Biochemist: The target is a bacterial DUF5619 domain-containing protein: MTQIFSDIGNAVHEVIEETIDDPELNLQQAKDLAKKIALKKYKNCMILSWKNGKTGEFYPTRECGTQKIPAWIYYAQVRGANLTININDGEYIFMILTIEDF

The starting binder is a nanobody, numbered sequentially along its chain: QVQLVESGGALVQPGGSLRLSCAASGFTVRFATVRWYRQAPGKEREWVAGIIVLFNVKSYEDSVKGRFTISRDDARNTVYLQMNSLKPEDTAVYYCAAKDKYSSSYGPIKDYWGQGTQVTVSS

Structural biologist: Every structure here is modeled, and every effect on binding is a prediction rather than a measurement.

Biochemist: How does predicted affinity change with S104G, in the binder's CDR3?

Structural biologist: It rises, so this variant becomes the baseline. Serine rests against target F58 and P70, whereas glycine only grazes them and W72. Binder G107 also loses its backbone hydrogen bonds to target T55 and G56. Those losses don't explain a gain, though glycine may let the loop bend with less strain.

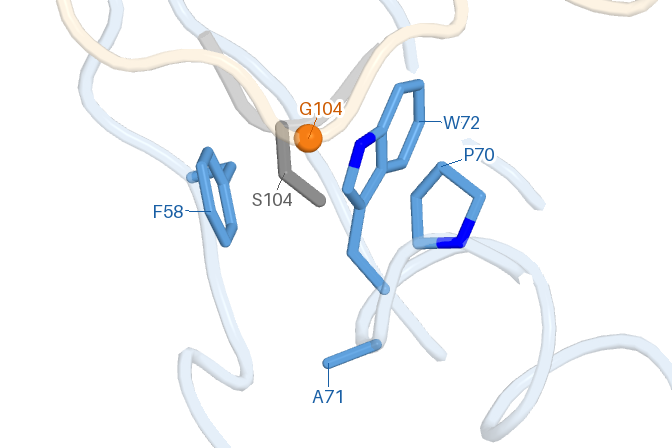
S104G beside target F58, P70 and W72, with the old side chain gray, the new one orange and target residues blue. These views use one predicted model apiece and draw its polar contacts as dashes; only those that persist from model to model count as bonds in the text.

Biochemist: What consequence does K99R, also in CDR3, have for binding?

Structural biologist: Essentially none is predicted, so the baseline keeps lysine. Both residues form a salt bridge with target D89. Arginine adds a hydrogen bond to that residue's backbone, and nearby packing shifts, without a net benefit.

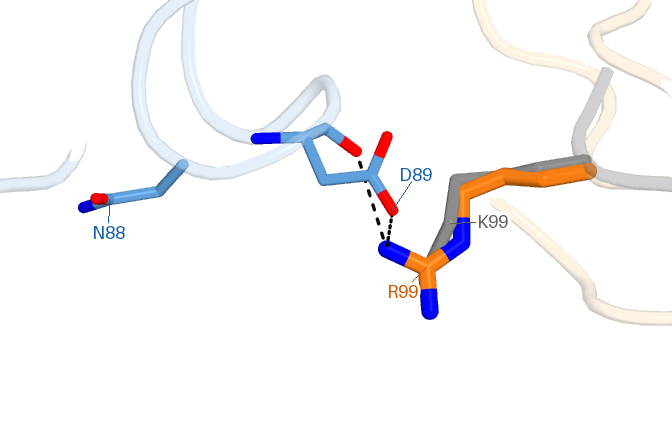
K99R beside target N88 and D89.

Biochemist: True or false: the CDR3 variant Y102M would outperform the baseline.

Structural biologist: False, it is predicted to underperform badly. Tyrosine lies against target W72, I73 and I93, and with methionine the binder has no reliable modeled position. That hydrophobic patch probably suits a broad, rigid ring better than a flexible chain.

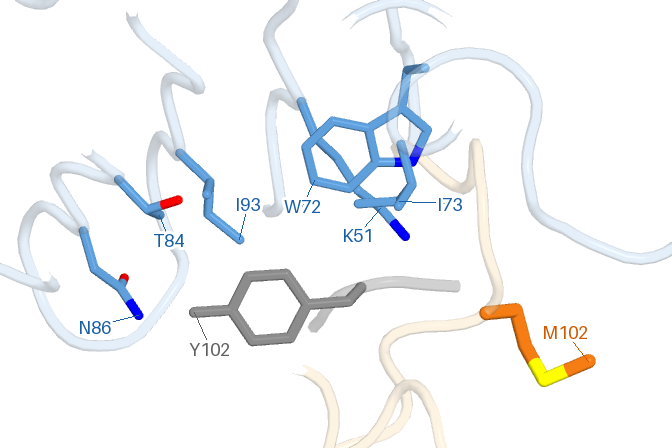
Y102M overlaid on the baseline pose, among target W72, I73 and I93.

Biochemist: Describe the change in predicted affinity from K101L, next door.

Structural biologist: It falls sharply. Lysine touches target N86, G90 and I93 and pairs with D89, while leucine keeps only the I93 contact. Binder R35, in CDR1, loses its own salt bridge to D89 too. A branched, greasy side chain may fit poorly beside this charged cluster.

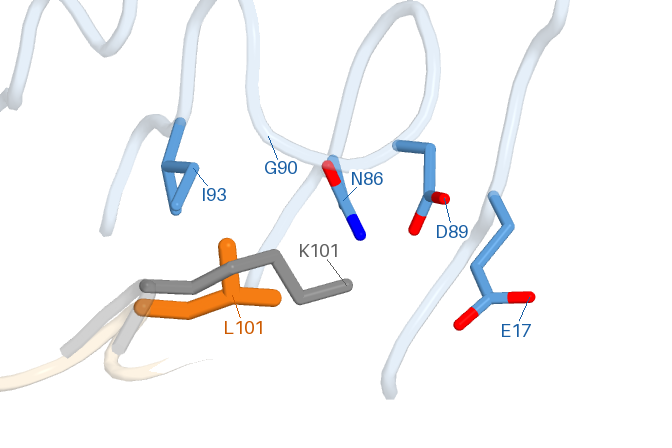
K101L near target N86, D89, G90 and I93.

Biochemist: What does G107Y, further along CDR3, do to binding?

Structural biologist: Predicted binding becomes much weaker. Glycine just brushes target T55 and G56, and the tyrosine variant yields no convincing complex. Perhaps this part of the loop cannot accommodate a large ring.

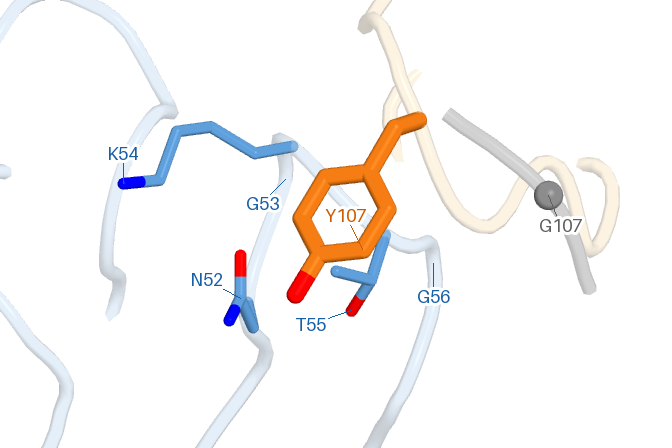
G107Y overlaid on the baseline pose, near target T55 and G56.

Biochemist: True or false: N56K/S105Y/P108H would bind better than the baseline.

Structural biologist: False, it is expected to do far worse. In the baseline, CDR2's N56 skims target D7 and I8, while in CDR3, S105 skims target K51, G56 and F58 and P108 sits against target K54. The variant cannot be placed with confidence, and no single replacement can be blamed.

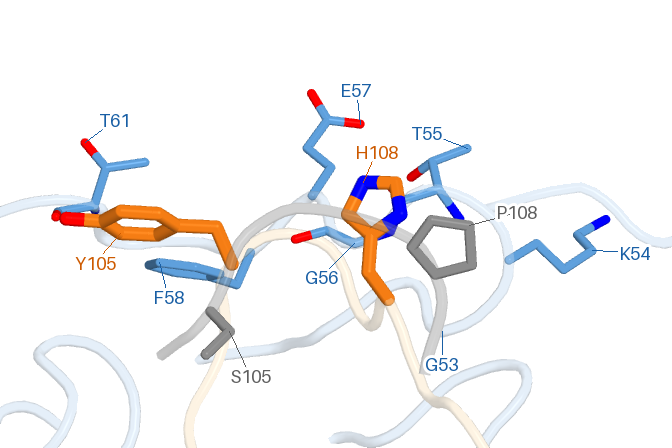
P108H and S105Y overlaid on the baseline pose, near target K54, G56 and F58.

Biochemist: What happens to predicted affinity with Y102F/S103G/G107S, all in CDR3?

Structural biologist: It falls. Phenylalanine still covers target W72, I73 and I93, and serine at 107 stays at the edge of the interface. Glycine at 103 keeps the backbone hydrogen bonds to target K51 and W72 but lacks the hydroxyl that also bonds to K51. That loss may matter, though this variant doesn't isolate it.

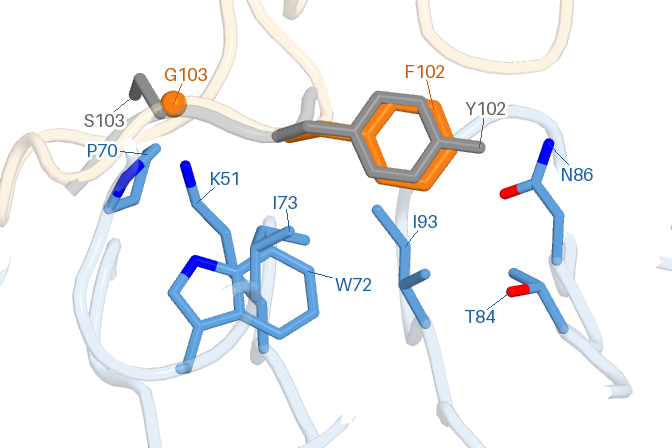
Y102F and S103G among target K51, W72, I73 and I93.

Biochemist: What consequence does G107H have for binding?

Structural biologist: Modeled binding becomes weaker. Histidine makes only glancing contact with target K51, T55 and G56. Binder I109 loses its packing against K51, although other contacts appear. As with tyrosine here, a ring may disturb the loop while offering little itself.

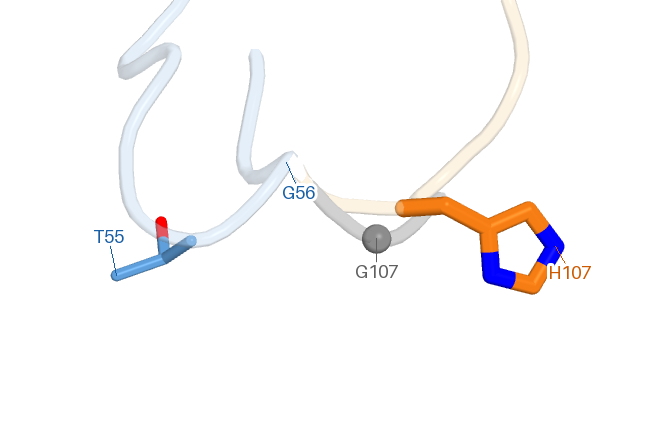
G107H beside target T55 and G56.

Biochemist: True or false: F55S, in CDR2, would beat the baseline.

Structural biologist: False, it is predicted to fall far short, with no dependable bound arrangement. Phenylalanine lies across target H13, V15 and T84, and its backbone hydrogen-bonds to target S6. Small, polar serine presumably leaves that strand surface uncovered.

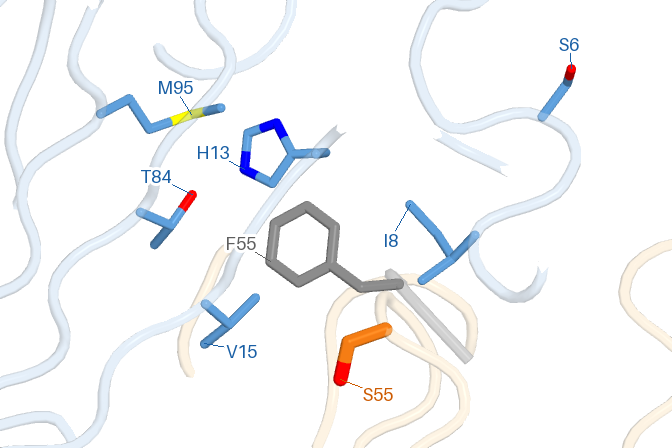
F55S near target S6, H13, V15 and T84.

Biochemist: Back in CDR3, how does predicted affinity respond to K101P?

Structural biologist: It falls. Proline touches target I93 but gives up the D89 salt bridge and the N86 and G90 contacts. Binder Y102 also loses its packing against target W72, so proline's constrained backbone may be displacing that ring.

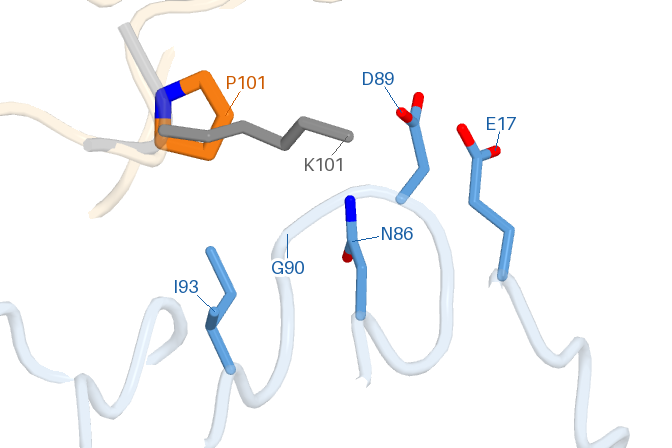
K101P near target N86, D89, G90 and I93.

Biochemist: What effect does K101Y/Y102G/I109R, in the same loop, have on binding?

Structural biologist: Computed binding becomes far weaker, and no credible complex emerges. The variant removes the lysine that pairs with target D89, the ring at 102, and an isoleucine nestled against target K51, G53 and G90. Given Y102M, losing the ring is a plausible cause, but any of them could contribute.

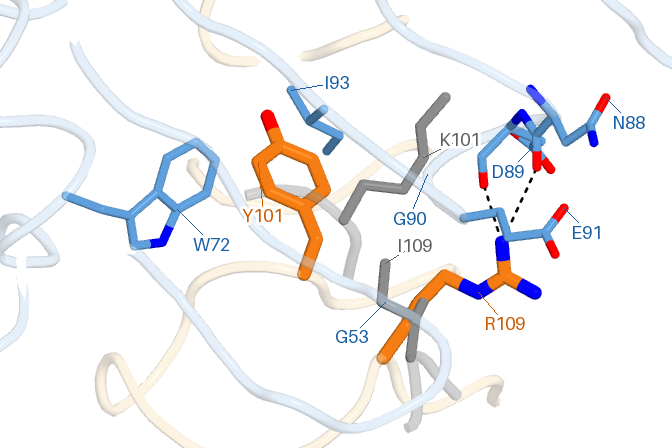
K101Y and I109R near target G53, D89, G90 and I93.

Biochemist: True or false: F55Y/V57S/I109H would outperform the baseline.

Structural biologist: False, it is predicted to do much worse. Binder F55 and I109 both pack against the target, as does CDR2's V57, at target I4 and S6. Making them all more polar may spoil that packing, but the variant's placement is too uncertain to tell.

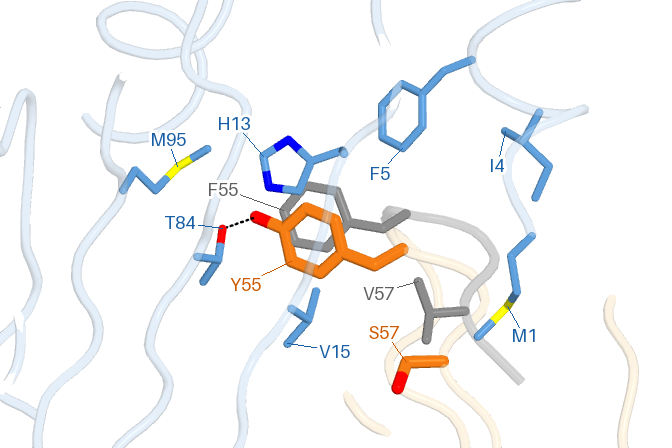
F55Y and V57S near target I4, H13, V15 and T84.

Biochemist: Describe the change in predicted affinity from Y106G, in CDR3.

Structural biologist: It rises, and Y106G joins S104G in the baseline. Tyrosine leans on target F58, whereas glycine has no lasting contact. Meanwhile binder K101 gains packing against target D89, and binder P108 against target T55. A more pliable loop may let these neighbors settle closer.

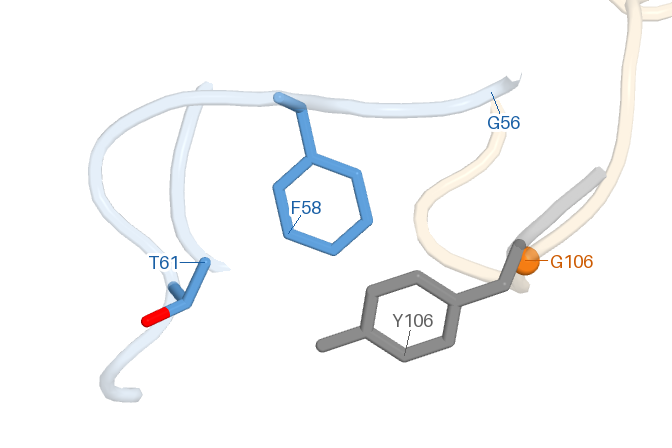
Y106G beside target G56, F58 and T61.

Biochemist: What consequence does F31Y/K101A/G107E have for binding?

Structural biologist: Predicted binding becomes stronger, and all three enter the baseline. In CDR1, Y31 keeps phenylalanine's contact with target P70 but not I69. In CDR3, A101 gives up lysine's packing and its salt bridge to target D89, while E107 only grazes target T55 and G56. The backbones of binder D100 and A101 now hydrogen-bond to target K51, and binder K99 bonds to the backbone of D89. These bonds may outweigh the losses, though the credit belongs to the set.

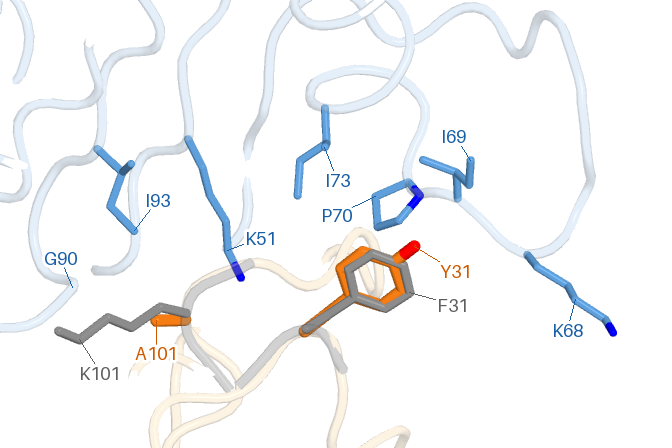
K101A and F31Y with target K51, I69, P70, G90 and I93.

Biochemist: True or false: P108R, in CDR3, would improve on this baseline.

Structural biologist: False, it is expected to be far worse, with no well-defined position on the target. Proline fits against target K54 and T55. Arginine would loosen the backbone and bring a positive charge near that lysine, and either could hurt.

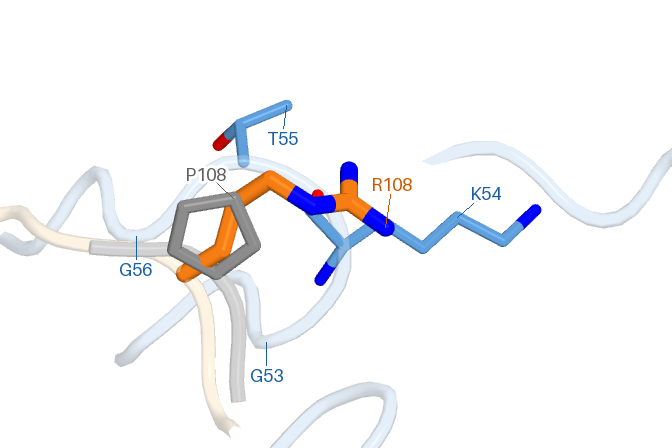
P108R overlaid on the baseline pose, beside target K54 and T55.

Biochemist: How does predicted affinity change with A101Y/G106Y/E107S, all in CDR3?

Structural biologist: It drops steeply, leaving no trustworthy new contacts to read. In the baseline, A101 bonds through its backbone to target K51, and the other two only skim the surface around target T55 and G56. Two added rings may crowd the loop, and tyrosine at 106 has already compared poorly with glycine.

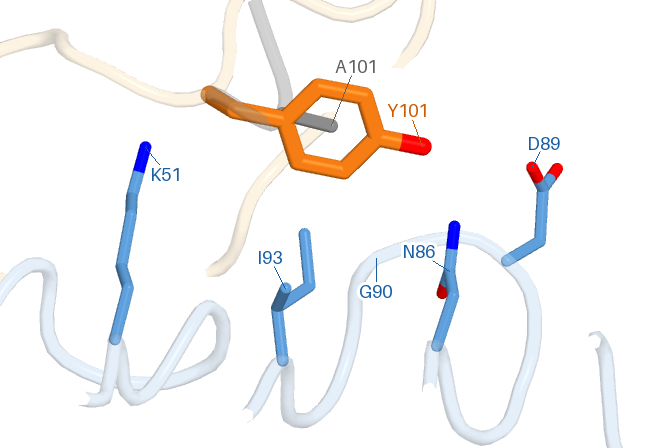
A101Y overlaid on the baseline pose, near target K51, D89 and I93.

Biochemist: What does K99P/G106A/P108L, again in CDR3, do to binding?

Structural biologist: Modeled binding becomes much weaker, without a settled complex. The variant removes K99's salt bridge to target D89 and the proline lying against target K54 and T55. All three replacements also alter backbone freedom, so their effects can't be separated.

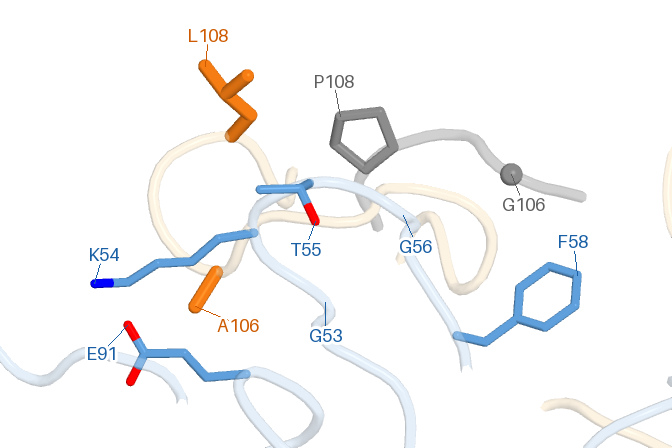
G106A and P108L overlaid on the baseline pose, near target K54, T55 and F58.

Biochemist: True or false: K99Y alone would outperform the baseline.

Structural biologist: False, it is predicted to trail far behind, and its binding geometry is unresolved. Lysine engages target D89 through packing, a salt bridge and a hydrogen bond to the backbone. Since arginine is tolerated in an earlier baseline, positive charge is probably what counts here.

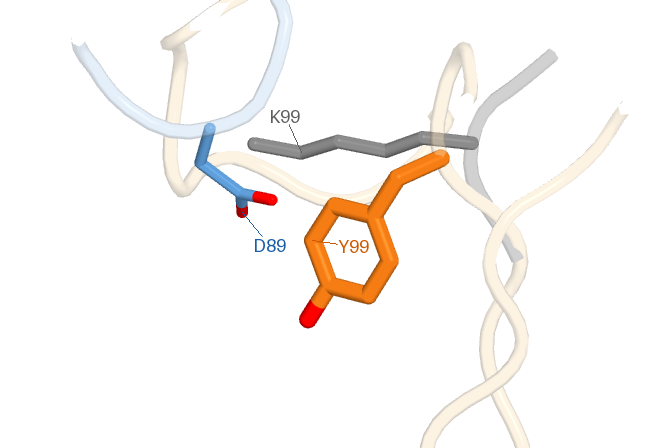
K99Y overlaid on the baseline pose, beside target D89.

Biochemist: Describe the change in predicted affinity from V57L, in CDR2.

Structural biologist: It holds about steady, so valine stays. Valine contacts target Q3, while leucine reaches target V15 instead, apparently an even trade.

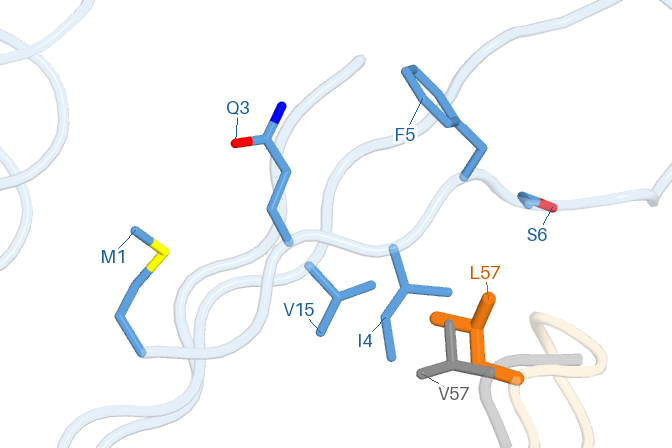
V57L near target Q3 and V15.

Biochemist: Which design is best overall?

Structural biologist: The one carrying F31Y/K101A/S104G/Y106G/G107E. Its interface is modeled with confidence, and it is predicted to bind far better than the starting nanobody: QVQLVESGGALVQPGGSLRLSCAASGFTVRYATVRWYRQAPGKEREWVAGIIVLFNVKSYEDSVKGRFTISRDDARNTVYLQMNSLKPEDTAVYYCAAKDAYSGSGEPIKDYWGQGTQVTVSS

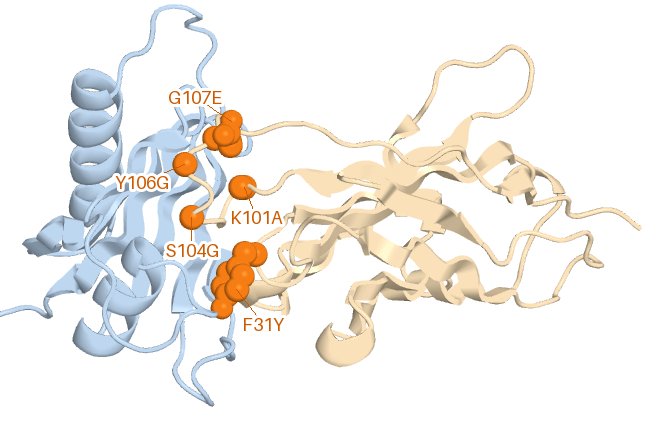
The whole final complex, with the target pale blue, the binder pale orange and side chains that differ from the start as orange spheres.

Biochemist: What does this target want from a binder?

Structural biologist: The predictions favor two aromatic anchors: binder F55 on target H13, V15 and T84, and binder Y102 on target W72, I73 and I93. They also favor a positive side chain at 99, joining binder R35 at target D89, and proline at 108 against target K54 and T55. The best design keeps S103, hydrogen-bonded to target K51 and W72, and I109, paired backbone to backbone with target G53, though neither is tested alone.

Between the anchors, they favor glycine at binder positions 104 and 106, and alanine at 101 in the company of Y31 and E107. They argue against leucine or proline at 101, rings at 107, arginine at 108, removing the charge at 99, and giving up either aromatic anchor.